# Nanobody variants against a bacterial plasmid stabilization protein

The target was a bacterial plasmid stabilization system protein. Its site combined a helical surface, carrying both hydrophobic and charged side chains, with neighbouring strands.

Target sequence: MAKVVWTGPALKDLEVIVRYIAMDSPRYAERFSKRLVQAPRVLKEYPSLGRVVPEYEMPNLRELIHGAYRIIYEIRQDTCYIEAIIHASRDLMMHYKPGQWDVTE

Starting nanobody (VHH) sequence: QVQLQESGGGLVQAGGSLRLSCTTSGFLISLYVLSWFRQAPGEEREFVGAINGLEDTTDYADSVKGRFTISRDNAKNTFYLQMNSLKTEDTAVYYCAKAKDSLNIRRPESYDYWGQGTQVTVSS

Computed backbone of the complex, before any changes:
Amino acid sequence: MAKVVWTGPALKDLEVIVRYIAMDSPRYAERFSKRLVQAPRVLKEYPSLGRVVPEYEMPNLRELIHGAYRIIYEIRQDTCYIEAIIHASRDLMMHYKPGQWDVTE
Amino acid sequence: QVQLQESGGGLVQAGGSLRLSCTTSGFLISLYVLSWFRQAPGEEREFVGAINGLEDTTDYADSVKGRFTISRDNAKNTFYLQMNSLKTEDTAVYYCAKAKDSLNIRRPESYDYWGQGTQVTVSS
């Protein structure tokens, strides 16, 4: 099975999104955040399940769609790195550049 | 702004119990790895245990496994260290900390925010 790792930038994206939703409905924000966090767990069995991100056409840079949000991940060896989360209406290339996230060991 | 504050430290006899609290603000504790470290005089900070909010998992140092339990209350932005069967070796300043990501969680360098610490003293 592959590993799934949330990068710091992706956690920051997630927190911003949850706070934004919570302004209108704190209960919905809690439920939505749980579903959004759980969505990438399927990548443990099926790392290539997400489609290739069309903006970059890099075979290992993929996305899962959850509601109106795109979960951007990169497959590196046996690990899927969750690198960004962005609303589908937003410009991914303005928000995210491949390879900017570093793994701290 | 991110803040963490420990409370609940004190003097307790060996074999006793104590519960530490880490009250937080400026972030959602359910999204991050949160940990307890401890430091005795003249020693480096030692990992005690962590709770991973995203994976809903816990990890403990071998020296405390079975005696200490980490839990959280997301509504209060607080997480806890329940310490049972305390030993004199558990005497230290205890720190809570927030990780940058979910990698290398036993290393202090993986944590970008720390509390000020609370003293726990276990007498014989």
């Amino acid at each position: 099975m592959a590993k799934v790792v949330w990068t710091g930038p992706a956690l920051k994206d997630l927190e911003v999104i949850v706070r934004y939703i919570a302004m209108d409905s704190p209960r919905y924000a809690e439920r939505f955040s749980k579903r959004l966090v759980q969505a990438p767990r399927v990548l443990k069995e099926y790392p290539s399940l997400g489609r290739v991100v069309p903006e970059y056409e890099m075979p290992n840079l993929r996305e899962l769609i959850h509601g109106a949000y795109r979960i951007i991940y990169e497959i590196r060896q046996d690990t899927c790195y969750i690198e960004a989360i962005i609303h589908a209406s937003r410009d991914l290339m303005m928000h995210y550049k491949p390879g900017q996230w570093d793994v701290t060991e | 702004q991110v803040q963490l504050q420990e409370s609940g430290g004190g003097l307790v006899q060996a074999g006793g119990s104590l519960r530490l609290s880490c009250t937080t603000s400026g972030f959602l504790i359910s999204l991050y790895v949160l940990s307890w470290f401890r430091q005795a005089p003249g020693e480096e900070r030692e990992f005690v245990g962590a709770i991973n909010g995203l994976e809903d998992t816990t990890d403990y140092a071998d020296s405390v496994k079975g005696r200490f339990t980490i839990s959280r209350d997301n509504a209060k932005n607080t997480f806890y260290l329940q310490m049972n069967s305390l030993k004199t070796e558990d005497t230290a300043v205890y720190y809570c900390a927030k990780a940058k990501d979910s990698l290398n969680i036993r290393r202090p360098e993986s944590y970008d925010y720390w509390g000020q610490g609370t003293q726990v003293t276990v007498s014989s």

Every structure and binding outcome here was computed rather than measured. Residues are numbered sequentially along each chain, not by an antibody scheme. Each mutant was made from and compared with the template, the best design up to that point.

## p.Leu103Arg

Binder Leu103, in CDR3, lay against target Val5 and Val103. Replacing it with arginine was predicted to be harmless, and the template stayed as it was. Arginine kept Val5 and exchanged target Val103 for target Trp101, so its aliphatic stem probably stood in for leucine.

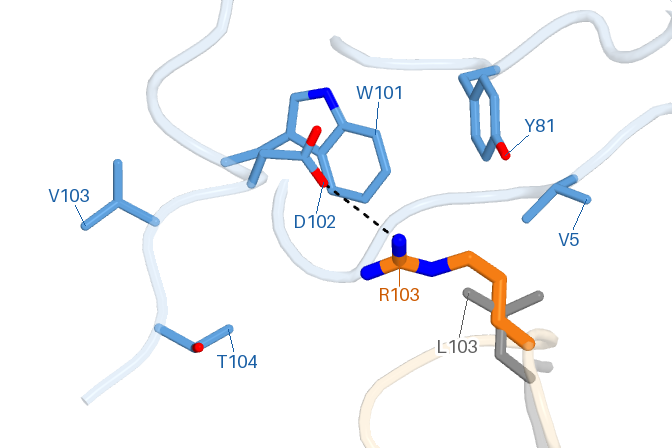
The p.Leu103Arg mutation, with the old side chain gray, the new one orange, and target residues including Val5, Trp101 and Val103 blue. Dashes in these pictures mark polar contacts in a single prediction; a bond that most other predictions lack is treated as absent in the text.

## p.Phe27Tyr

This mutation added a hydroxyl to CDR1 Phe27, which only grazed target Glu15 and Arg19. The mutant ranked lower and was dropped. It could not be placed reliably on the target, and the sparse original contacts did not explain the loss.

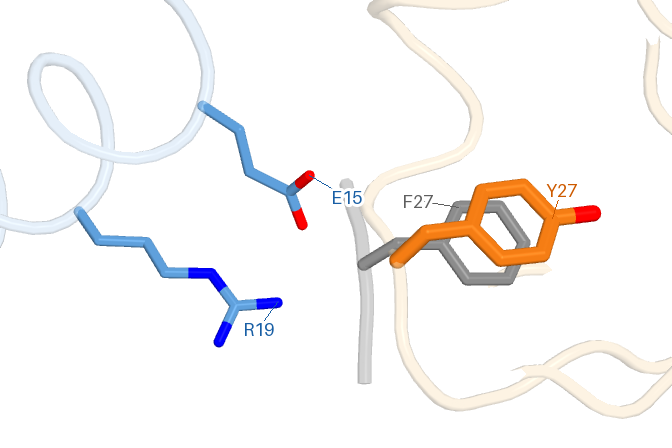
The p.Phe27Tyr mutation beside target Glu15 and Arg19.

## p.Leu103His

Histidine replaced binder Leu103, the neighbour of target Val5 and Val103. Predicted affinity hardly moved, and leucine was retained. Histidine touched only Val5, while binder Ser102 gained hydrogen bonds to the backbone of target Trp6, possibly offsetting the reduced packing.

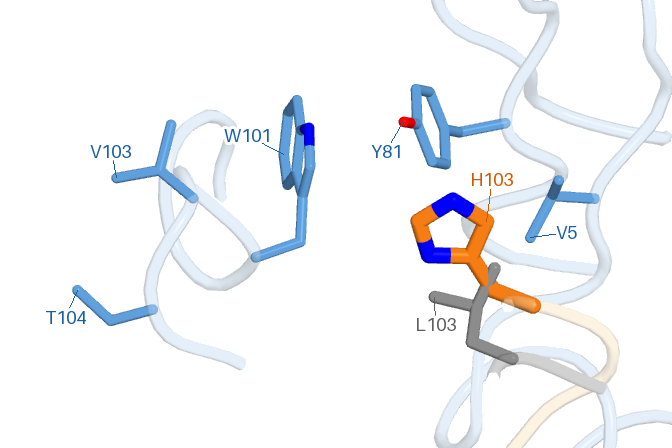
The p.Leu103His mutation near target Val5, Tyr81 and Val103.

## p.Leu54Gln

In CDR2, Leu54 sat against target Trp6, Leu11 and Val37, with its backbone hydrogen-bonded to target Arg41. Glutamine here ranked about level with the template and was not adopted. It preserved the packing, and binder Glu55 took over the backbone bond to Arg41. The hydrophobic patch apparently accepted a polar side chain of roughly leucine's size.

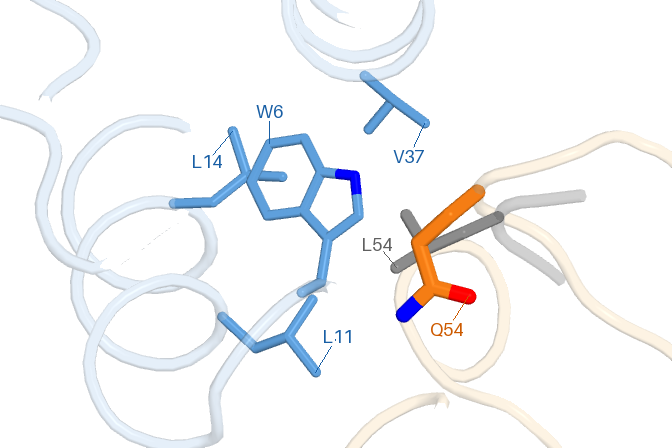
The p.Leu54Gln mutation among target Trp6, Leu11, Leu14 and Val37.

## p.Leu31Gly

Glycine removed the side chain of CDR1 Leu31, which rested on target Leu14 and Glu15. The calculation disfavored this mutant, so leucine stayed. No dependable binding geometry emerged, but lost helix packing and a more flexible loop were both plausible costs.

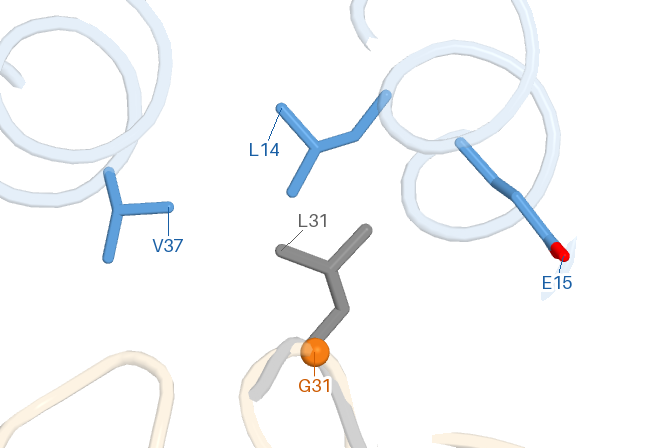
The p.Leu31Gly mutation with target Leu14, Glu15 and Val37.

## p.Asp101Ala

Binder Asp101, which contacted target Thr7 from CDR3, was trimmed to alanine. The calculation was essentially indifferent, leaving the template unchanged. Alanine only brushed target Trp6, Thr7, Gly8 and Leu11, while binder Ser102 gained a hydrogen bond to the Trp6 backbone. The carboxylate therefore seemed dispensable.

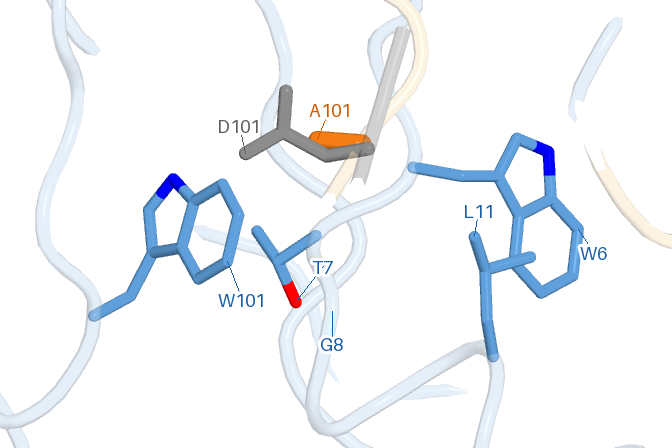
The p.Asp101Ala mutation near target Trp6, Thr7, Gly8 and Leu11.

## p.Glu55Gln

CDR2 Glu55 formed a salt bridge with target Lys44. Converting it to glutamine was predicted to diminish binding, and the mutant was set aside. The modelled complex was too uncertain to interpret. Since glutamine has nearly the same shape, the missing negative charge was the likely cause.

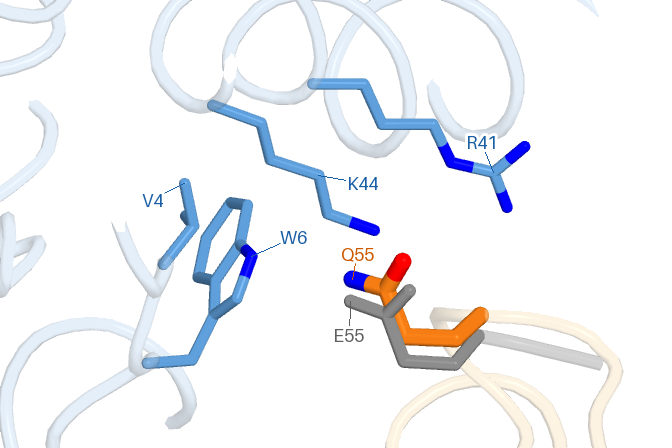
The p.Glu55Gln mutation with target Val4, Trp6, Arg41 and Lys44.

## p.Leu28Ile

Isoleucine replaced CDR1 Leu28, which touched target Glu15 and Val18 and hydrogen-bonded to Glu15 through its backbone. Predicted affinity rose, and this mutant became the template.

Ile28 kept those contacts and also reached target Arg19. Elsewhere, binder Asp56 gained a salt bridge with target Arg41, and binder Ser102 bonded to the backbone of target Trp6 through both its backbone and its side chain. Branching nearer the main chain may have suited the helix better and helped seat the other loops.

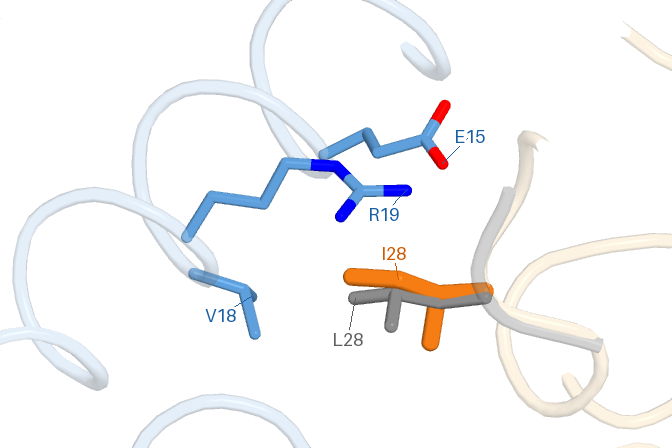
The p.Leu28Ile mutation beside target Glu15, Val18 and Arg19.

## p.Leu103Glu

In the Ile28 template, binder Leu103 touched only target Val5. Glutamate at this position was strongly favored by the calculation and was carried forward. It maintained the Val5 contact and added a hydrogen bond to target Tyr81. A well-placed acceptor for the tyrosine hydroxyl probably made the difference, since leucine, arginine and histidine had all reached Val5 without forming that bond.

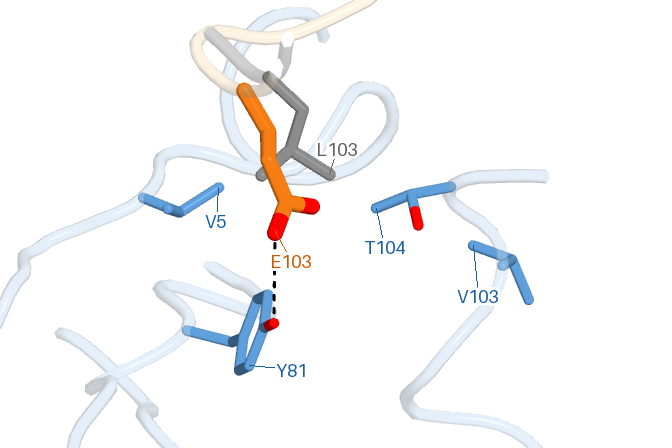
The p.Leu103Glu mutation near target Val5, Tyr81 and Val103.

## p.Ser102Ala

CDR3 Ser102 held the backbone of target Trp6 through main-chain and hydroxyl hydrogen bonds. Removing the hydroxyl with alanine was predicted to be very harmful, and serine was kept. The mutant gave no trustworthy pose; one reading was that the hydroxyl helped fasten CDR3 to the target strand.

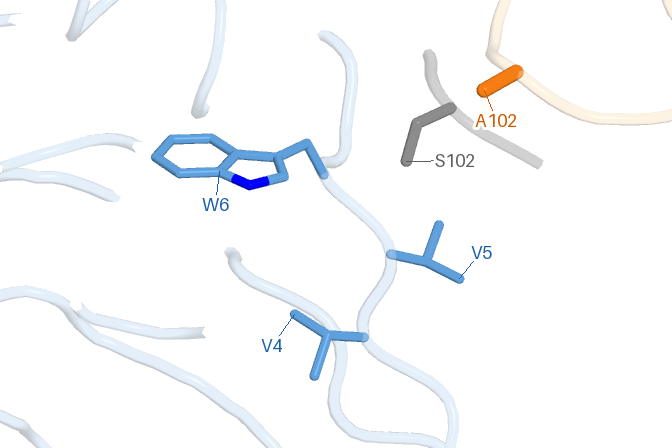
The p.Ser102Ala mutation alongside target Val4, Val5 and Trp6.

## p.Ser102Asp

Aspartate was next substituted for binder Ser102, the hydrogen-bonding partner of target Trp6. This mutant ranked far lower and was discarded. Its position on the target was uncertain. A charged carboxylate cannot donate a hydrogen bond as a hydroxyl does, and would probably be costly to bury near backbone carbonyls.

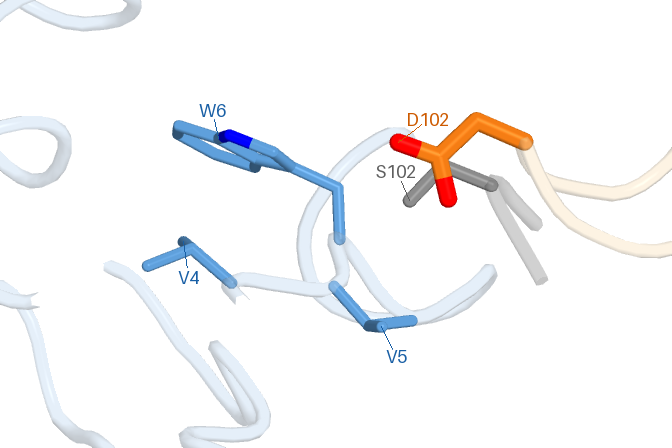
The p.Ser102Asp mutation alongside target Val4, Val5 and Trp6.

## p.Leu54Trp

Tryptophan replaced binder Leu54 on the patch formed by target Trp6, Leu11 and Val37. Predicted affinity fell sharply, so the template stood. The ring still met Trp6 and Val37, but the Leu11 contact and the backbone bond to target Arg41 disappeared. Binder Glu55 and Asp56 also lost their salt bridges with Arg41, suggesting that the bulky indole displaced CDR2.

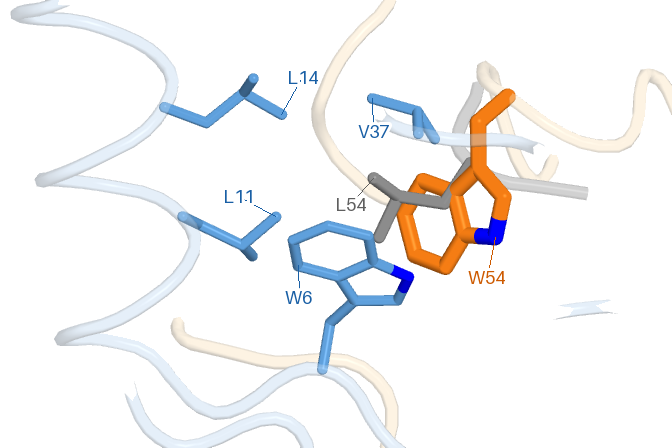
The p.Leu54Trp mutation among target Trp6, Leu11, Leu14 and Val37.

## p.Ser102Thr

Binder Ser102, bonded to the main chain of target Trp6, was changed to threonine. The mutation was predicted to boost binding and joined Ile28 and Glu103 in the template. Thr102 preserved the hydrogen bonds and also packed against Trp6. Unlike alanine and aspartate it retained a hydroxyl, and its extra methyl group probably supplied the added contact.

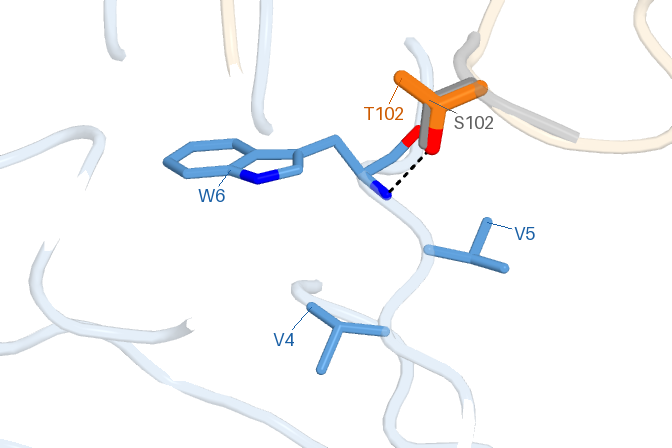
The p.Ser102Thr mutation alongside target Val4, Val5 and Trp6.

## p.Phe27Asn

Asparagine replaced binder Phe27, which made only glancing contact with target Glu15 and Arg19. The calculation strongly disfavored the change, and phenylalanine remained.

Asn27 just skimmed Arg19, but its neighbours shifted. Binder Ile28 lost its backbone bond to Glu15 and its contact with Arg19, while binder Leu31 left Glu15 and met target Ser33 and Val37. Phe27 may thus have supported the shape of CDR1, a role that even tyrosine's added hydroxyl could have disturbed.

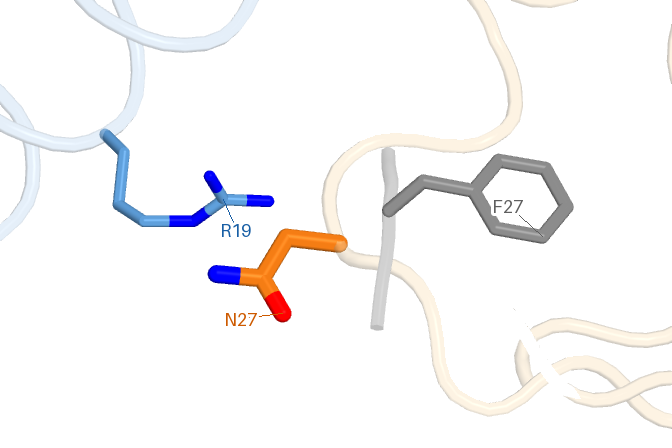
The p.Phe27Asn mutation near target Arg19, with the old binder laid onto the new pose.

## p.Ile28Arg

Binder Ile28 spanned target Glu15, Val18 and Arg19. Arginine in its place was predicted to be harmful and was not kept. The backbone bond to Glu15 survived, but packing shrank to Val18 alone, and no salt bridge with Glu15 formed. A long, charged chain apparently covered this helix less well than a compact aliphatic one.

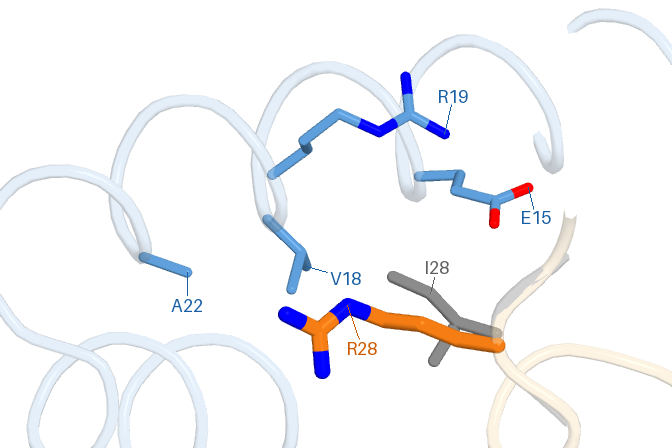
The p.Ile28Arg mutation beside target Glu15, Val18, Arg19 and Ala22.

## p.Leu54Arg

Arginine was introduced at binder Leu54, which contacted target Trp6, Leu11 and Val37. The mutant ranked far below the template and was rejected.

Like tryptophan, arginine lost Leu11 and the backbone bond to target Arg41. The salt bridges from binder Glu55 to target Lys44 and from binder Asp56 to Arg41 broke, and binder Leu31 lost target Val18. Excess length, perhaps compounded by repulsion from the nearby basic residues, was the likely problem.

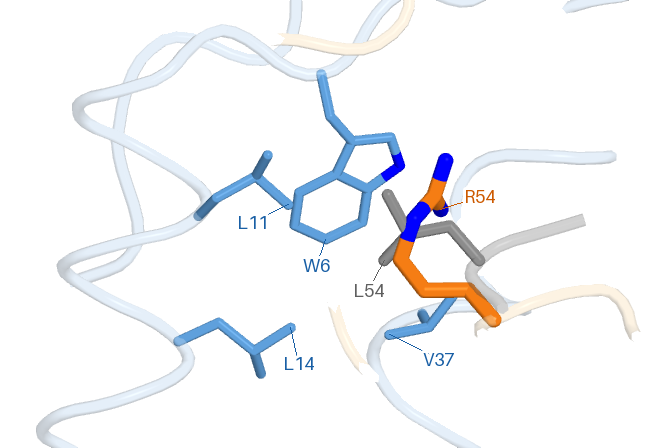
The p.Leu54Arg mutation among target Trp6, Leu11, Leu14 and Val37.

## The design with p.Leu28Ile, p.Ser102Thr and p.Leu103Glu

The best design carried these three mutations. It ranked far higher than the starting nanobody, and its interface was predicted with confidence.

Final sequence: QVQLQESGGGLVQAGGSLRLSCTTSGFIISLYVLSWFRQAPGEEREFVGAINGLEDTTDYADSVKGRFTISRDNAKNTFYLQMNSLKTEDTAVYYCAKAKDTENIRRPESYDYWGQGTQVTVSS

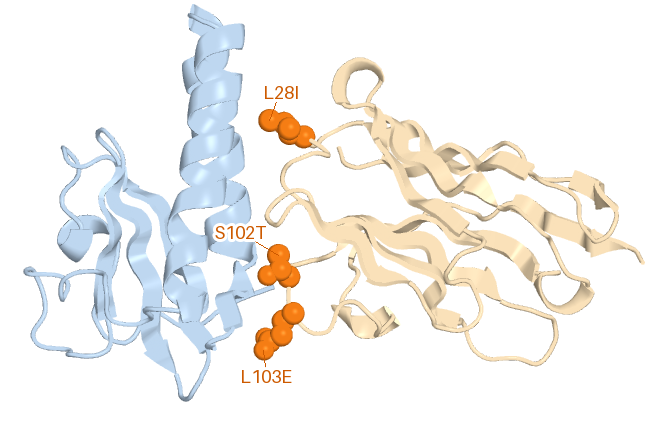
The whole final complex, with the target pale blue, the binder pale orange, and side chains that differ from the start as orange spheres.

## What the predictions favored

Along the target helix from Leu11 to Arg19, the predictions favored compact hydrophobic side chains from CDR1. Binder Ile28 and Leu31 covered this surface, together with the untested Tyr32, which touched target Leu11 and hydrogen-bonded to target Glu15. Binder Phe27 was preferred despite scant direct contact, probably as a support for the loop.

In CDR2, a medium-sized residue at position 54 suited target Trp6, Leu11 and Val37, with leucine retained and glutamine tolerated in the starting background. Beside it, the acidic Glu55 paired with target Arg41 and Lys44, and binder Asp56 with Arg41.

In CDR3, the calculation preferred a small hydroxyl-bearing residue at 102, threonine above serine, against the backbone of target Trp6. It also favored glutamate at 103, which reached target Tyr81. Binder position 101 appeared less demanding, although only alanine was tried.

The binder changes that the predictions argued against were tyrosine or asparagine at 27, arginine at 28, glycine at 31, large side chains at 54, neutralizing the charge at 55, and losing the hydroxyl at 102.